# Mutating a nanobody against a bacterial DUF4325 protein

The starting design is a nanobody (VHH) modelled against a bacterial DUF4325 domain-containing protein, with its CDR2 and CDR3 loops resting on a mostly helical surface.

Target sequence: MRIELKKFGKVLTSRPAGKEAFAAIRPTLNPDADMVEVDFSGIISIAPSWADEFFTALKSMYKNKVKYLPTDNRSAIETLKILGENTEKHA

Starting nanobody: QLQLVESGGGLVQAGGSMRLSCAASRNIATLVMGWHRQAPGKQRELVAKILFGETDYADSVKGRFTISRDNTKNTVYLQMNSLKVEDTAVYYCAARIPLSSEPYWGQGTQVTVSS

Residues are numbered sequentially along each chain, not by an antibody scheme. In the binder's CDR2, Lys49 and Asp56 lie against target Arg15, and Lys49 forms a salt bridge with target Glu53. Leu51 covers target Pro48 and Asp52, Phe52 meets target Ile82, and Glu54 hydrogen-bonds to target Ser49. In CDR3, Arg96 pairs with target Asp52, while Pro98 and Leu99 settle on a patch around target Leu83.

All structures and binding outcomes here are computer predictions, not measurements. Each mutant is made from and compared with the current lead, the best design so far.

## 1. Leu99Asp

Problem: Binder Leu99 nestles among target Asp52, Phe55, Lys59, Leu83 and Glu85, and its backbone hydrogen-bonds to Asp52. What does aspartate do here?

Solution: Predicted binding is weaker, and the mutant cannot be placed reliably. Aspartate probably sacrifices nonpolar contact while bringing negative charge close to two acidic target residues.

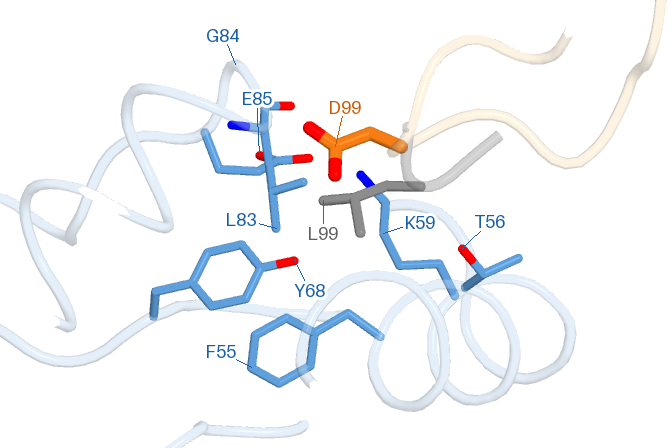
Leu99Asp is overlaid on the lead's pose near target Phe55, Lys59, Leu83 and Glu85, with the old side chain gray, the new one orange and target residues blue. Throughout, dashed lines are the polar contacts of just the one model drawn; the discussion ignores those that don't recur across predictions.

## 2. Leu99His

Problem: The same leucine touches both nonpolar Phe55 and charged Lys59 on the target. How does histidine fare in these mixed surroundings?

Solution: The calculation disfavors it and yields no dependable pose. A rigid, flat ring may fit poorly in the space leucine occupies.

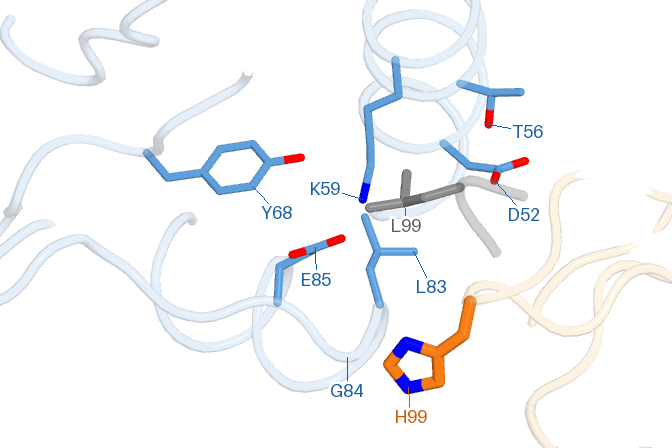
Leu99His is overlaid on the lead's pose among target Asp52, Lys59, Leu83 and Glu85.

## 3. Pro98Asp

Problem: Binder Pro98, in CDR3, rests on target Leu83. What follows from changing it to aspartate?

Solution: The mutation is predicted to impair binding. The new contacts are uncertain, but a carboxylate is a poor partner for leucine, and losing proline may loosen the loop.

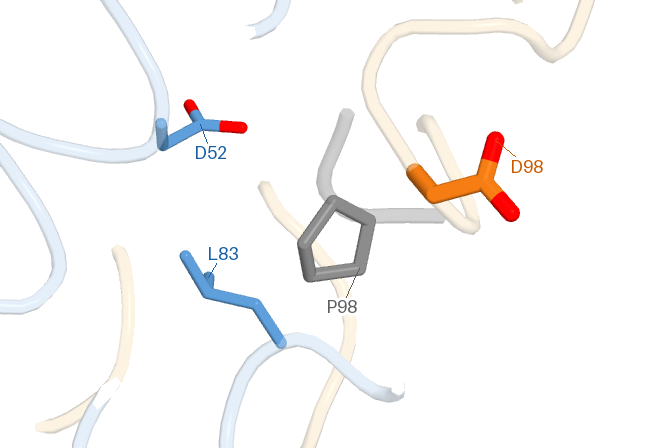
Pro98Asp is superimposed on the lead's pose beside target Asp52 and Leu83.

## 4. Leu99Ile

Problem: Binder Leu99 lies against target Phe55 and Leu83, among others. Does switching to its isomer, isoleucine, matter?

Solution: The mutant scores below the current lead, with no trustworthy pose. Since size and hydrophobicity hardly change, side-chain shape may be responsible, though no contact confirms this.

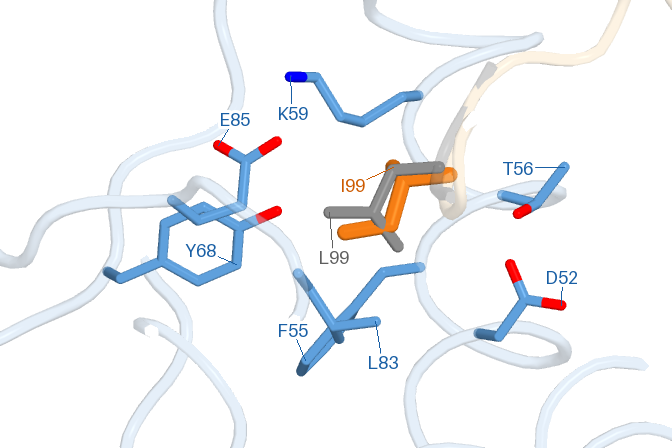
Leu99Ile is shown with target Asp52, Phe55, Lys59 and Leu83.

## 5. Glu54Val

Problem: In CDR2, binder Glu54 sits against target Ser49 and hydrogen-bonds to its backbone and side chain. How does valine compare?

Solution: This mutant is expected to be a weaker binder, and its placement is unresolved. Valine's side chain cannot accept hydrogen bonds, so the link to Ser49 is presumably lost.

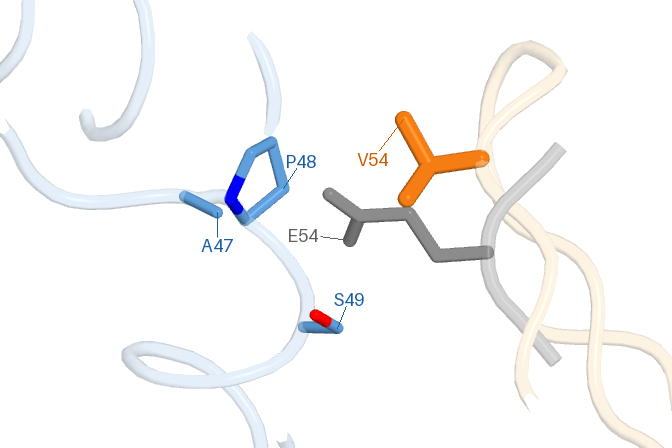
Glu54Val appears beside target Ala47, Pro48 and Ser49.

## 6. Glu54Asp

Problem: Aspartate carries the same carboxylate that binder Glu54 offers target Ser49, on a chain one carbon shorter. What is the effect?

Solution: Glu54Asp is disfavored by the calculation. No reliable pose emerges, but the result suggests that charge alone is insufficient and that the carboxylate needs glutamate's reach.

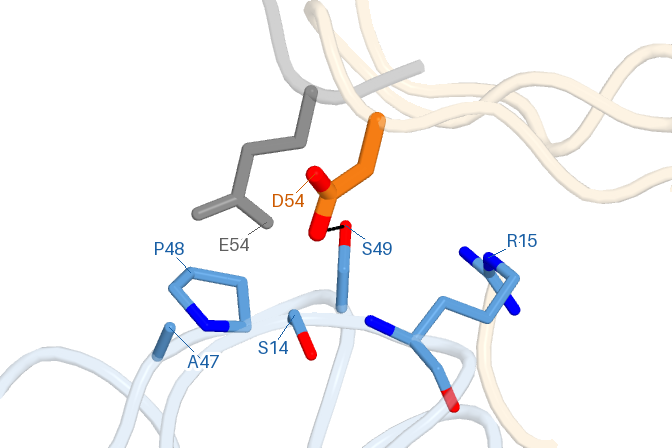
Glu54Asp is drawn with target Arg15, Ala47, Pro48 and Ser49.

## 7. Thr55Leu

Problem: Binder Thr55, in CDR2, makes no persistent contact with the target. What happens when it becomes leucine?

Solution: Predicted binding is far stronger, and this mutant becomes the current lead. Leu55 has no lasting target contact either, but neighboring binder Asp56 gains a salt bridge with target Arg15. The effect seems indirect: leucine may shift the local backbone so that Asp56 is better placed.

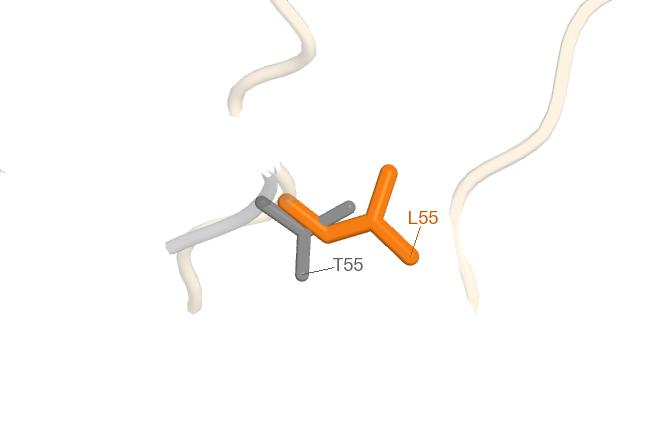
Thr55Leu is shown with no target residue near enough to draw.

## 8. Leu51Tyr

Problem: In the lead, now carrying Thr55Leu, binder Leu51 presses against target Pro48 and Asp52. How does tyrosine perform at this CDR2 position?

Solution: It scores far below the current lead, and no convincing pose is found. The larger ring probably crowds a closely fitted part of the interface.

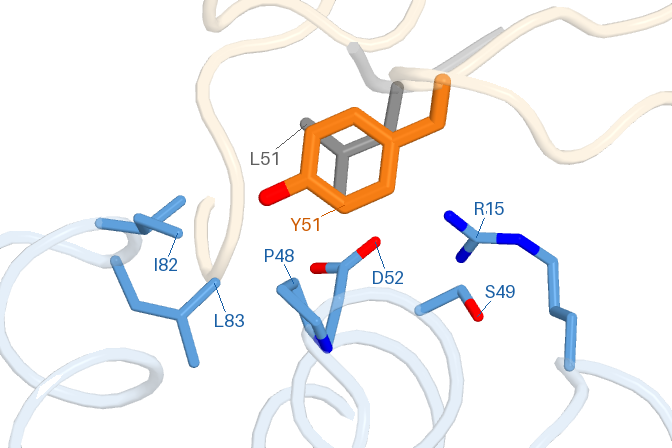
Leu51Tyr is shown among target Arg15, Pro48, Ser49 and Asp52.

## 9. Phe52Ala

Problem: Binder Phe52, in CDR2, leans on target Ile82. What comes of trimming it to alanine?

Solution: The mutation is predicted to improve binding and joins Thr55Leu in the current lead. Ala52 only grazes Ile82, so the contacts do not explain the gain. Perhaps removing the ring lets the rest of the loop settle more comfortably.

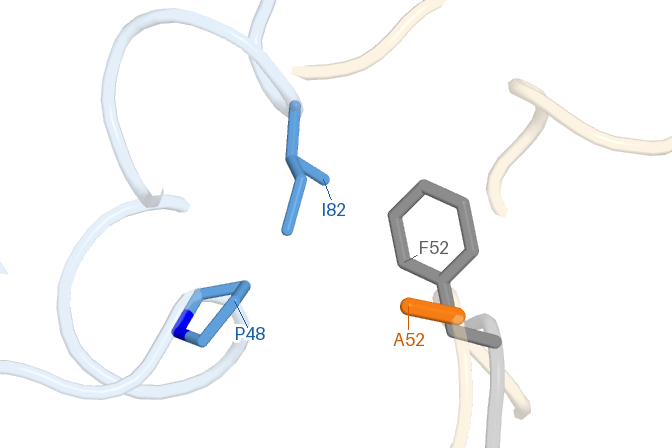
Phe52Ala appears with target Pro48 and Ile82.

## 10. Leu99Gly

Problem: In the Thr55Leu+Phe52Ala lead, binder Leu99 still contacts target Asp52, Phe55, Lys59, Leu83 and Glu85. What if glycine takes its place?

Solution: The calculation strongly disfavors the mutant and leaves its pose uncertain. Removing the side chain likely empties this patch and makes CDR3 more flexible.

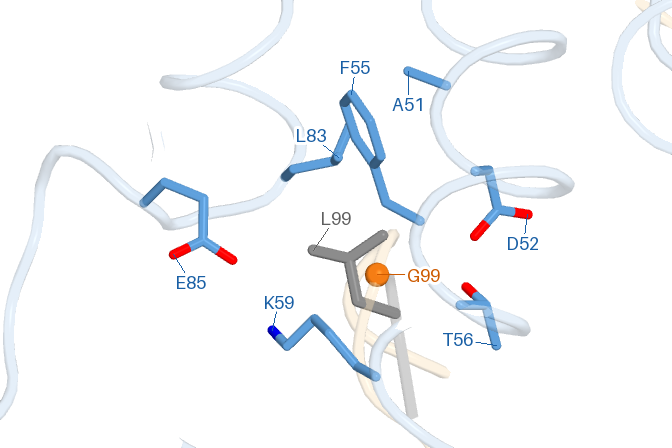
Leu99Gly is drawn among target Asp52, Phe55, Lys59, Leu83 and Glu85.

## 11. Glu54Ile

Problem: Binder Glu54 retains its hydrogen bonds to target Ser49 in the current lead. How does isoleucine fare there?

Solution: Predicted binding is weaker. Ile54 rests on target Pro48, and binder Lys49 regains a salt bridge to target Glu53 that the current lead lacks. These gains apparently fail to repay the lost bonds to Ser49.

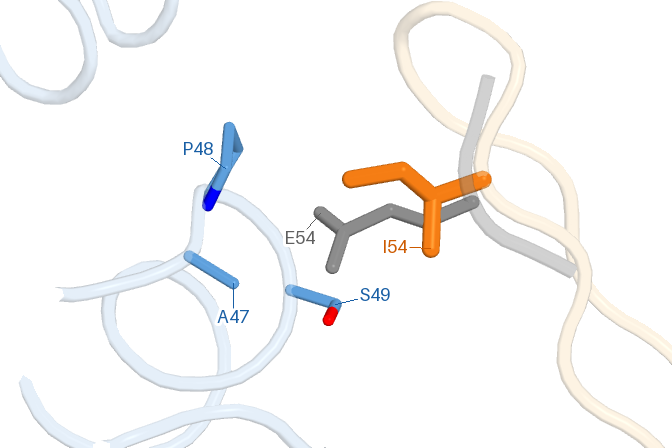
Glu54Ile is shown next to target Ala47, Pro48 and Ser49.

## 12. Asp56Gln

Problem: Binder Asp56 lies against target Arg15 and forms a salt bridge with it. What does neutral glutamine change?

Solution: The mutant is expected to be a much weaker binder. Gln56 still touches Arg15, but the salt bridge is gone. Negative charge may be especially useful here because binder Lys49 and Arg96 both put positive charge near that arginine.

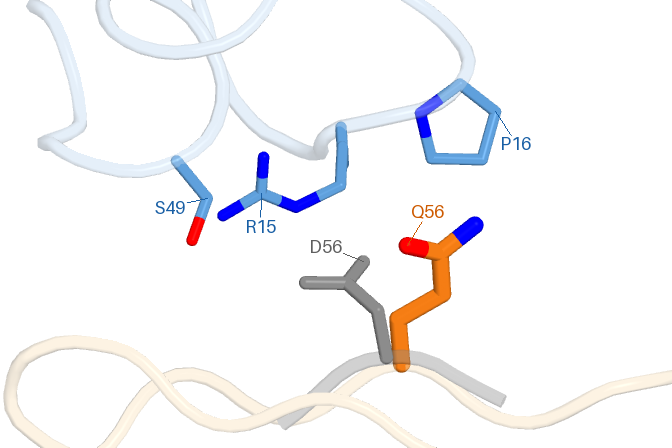
Asp56Gln appears with target Arg15, Pro16 and Ser49.

## 13. Asp56Glu

Problem: Glutamate keeps the charge with which binder Asp56 pairs with target Arg15 and adds one carbon. How does it compare?

Solution: It scores far below the current lead. Glu56 keeps both the packing and the salt bridge with Arg15, so the contacts leave the drop unexplained. The longer, more flexible chain may form the pair only at a cost in geometry or freedom of motion.

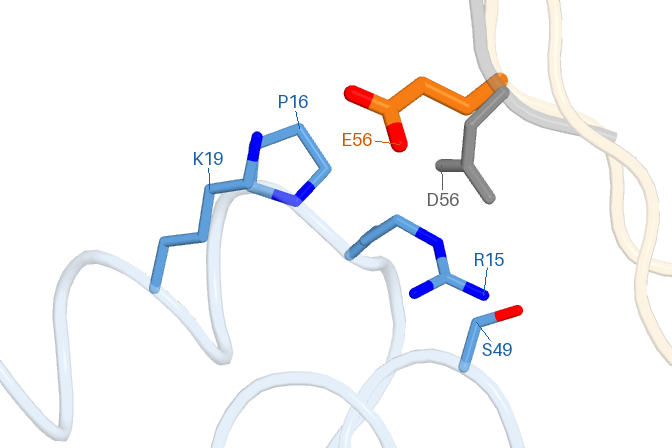
Asp56Glu is drawn with target Arg15, Pro16, Lys19 and Ser49.

## 14. Pro98Tyr

Problem: Binder Pro98 continues to touch target Leu83. What results from offering that leucine a tyrosine instead?

Solution: The mutation is predicted to impair binding greatly, and no credible pose results. With aspartate also disfavored, proline's compact ring and backbone constraint are plausibly what this position needs.

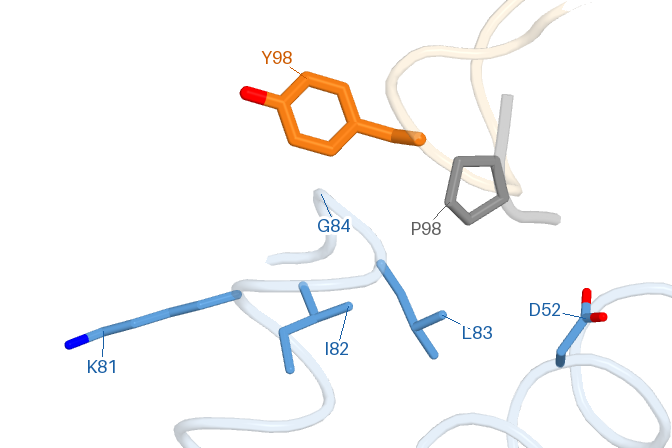
Pro98Tyr is shown near target Asp52, Ile82 and Leu83.

## 15. Leu99Thr

Problem: Binder Leu99 meets target Phe55 and Leu83 along with the charged Asp52, Lys59 and Glu85. How does the smaller, polar threonine do?

Solution: Predicted binding is essentially unchanged, and the current lead keeps leucine. Thr99 preserves the backbone hydrogen bond to Asp52, still lies against Phe55, Lys59 and Leu83, and adds hydrogen bonds to Lys59 and Glu85. These may offset its reduced packing. Threonine branches as isoleucine does, so branching alone is unlikely to explain Leu99Ile, although that mutant comes from a different lead.

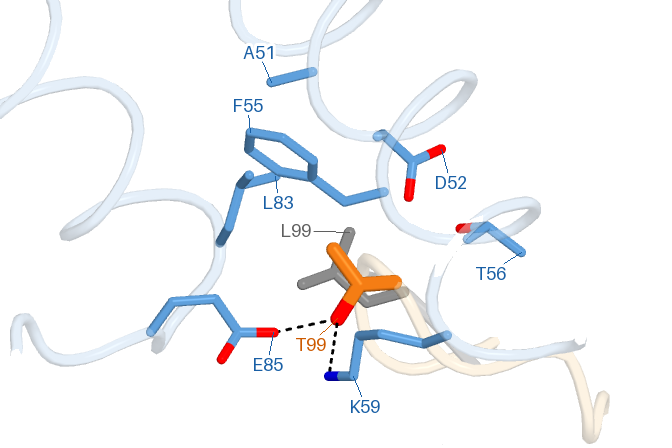
Leu99Thr appears among target Asp52, Phe55, Lys59, Leu83 and Glu85.

## 16. Glu54Met

Problem: Methionine is uncharged and roughly as long as binder Glu54, the hydrogen-bond partner of target Ser49. What does the exchange do?

Solution: The calculation disfavors it. Met54 stretches along target Ala47, Pro48 and Ser49 without the hydrogen bonds. Together with valine, aspartate and isoleucine, this suggests that the position needs both reach and a good hydrogen-bond acceptor.

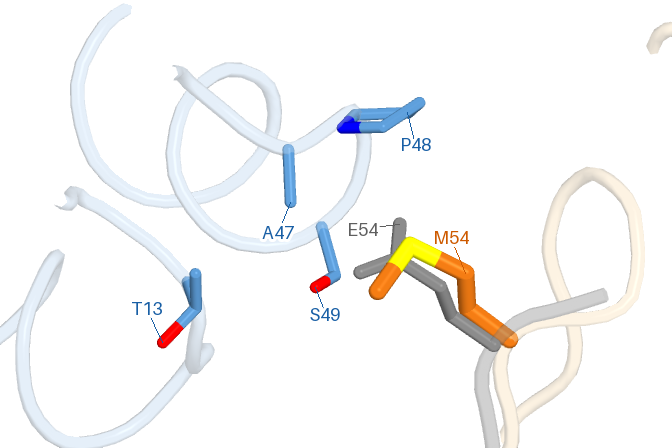
Glu54Met is drawn beside target Thr13, Ala47, Pro48 and Ser49.

## 17. Val32Arg

Problem: Binder Val32, in CDR1, only brushes target Arg15 and Asp52. What happens with arginine near these opposite charges?

Solution: Predicted binding is much weaker, and the mutant has no well-defined pose. Arginine may crowd the site and add repulsion near target Arg15, while target Asp52 already has a partner in binder Arg96.

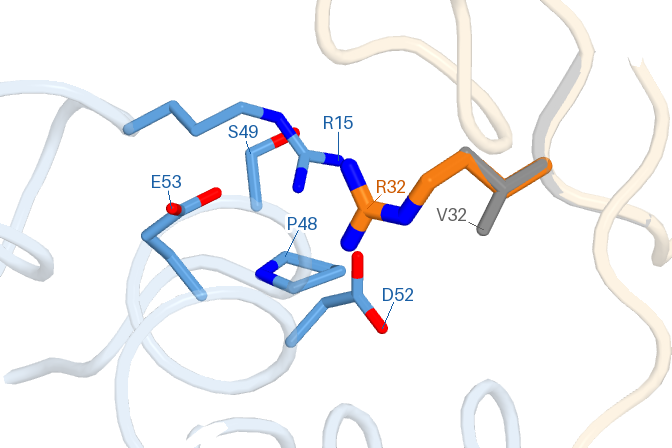
Val32Arg is overlaid on the lead's pose near target Arg15, Asp52 and Glu53.

## The final design and what the target wants

The best design is Thr55Leu+Phe52Ala. It scores far above the starting nanobody, and its interface is predicted with moderate confidence.

Final nanobody: QLQLVESGGGLVQAGGSMRLSCAASRNIATLVMGWHRQAPGKQRELVAKILAGELDYADSVKGRFTISRDNTKNTVYLQMNSLKVEDTAVYYCAARIPLSSEPYWGQGTQVTVSS

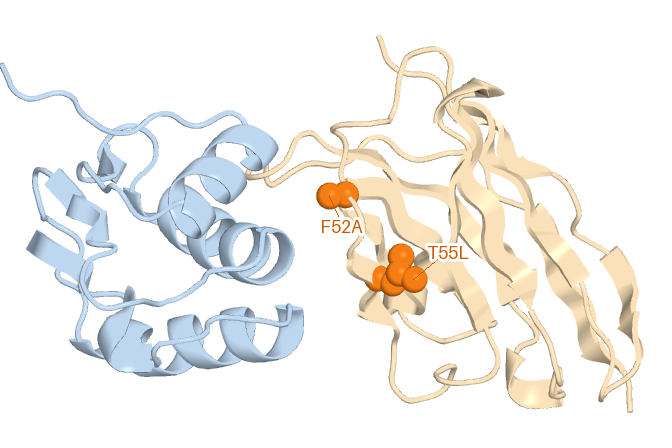
The whole final complex is shown with the target pale blue, the binder pale orange and the side chains of Thr55Leu+Phe52Ala as orange spheres.

In the binder's CDR2, the predictions favor acids of specific lengths: glutamate at 54 to hydrogen-bond with target Ser49, and aspartate at 56 to pair with target Arg15. Leucine suits position 51, against target Pro48 and Asp52. Alanine is preferred to phenylalanine at 52, and leucine to threonine at 55, both apparently for indirect reasons.

In CDR3, the predictions favor proline at 98 against target Leu83. At 99 they accept either leucine, which fills the patch around target Phe55 and Leu83, or threonine, which trades some packing for hydrogen bonds to target Lys59 and Glu85. Binder Arg96 also pairs with target Asp52, though no mutant tests its importance.

The calculations argue against tyrosine at binder positions 51 and 98, arginine at 32, aspartate at 98 or 99, and glycine, histidine or isoleucine at 99. They also disfavor neutralizing or resizing the acids at 54 and 56, even by the seemingly mild exchange of aspartate and glutamate.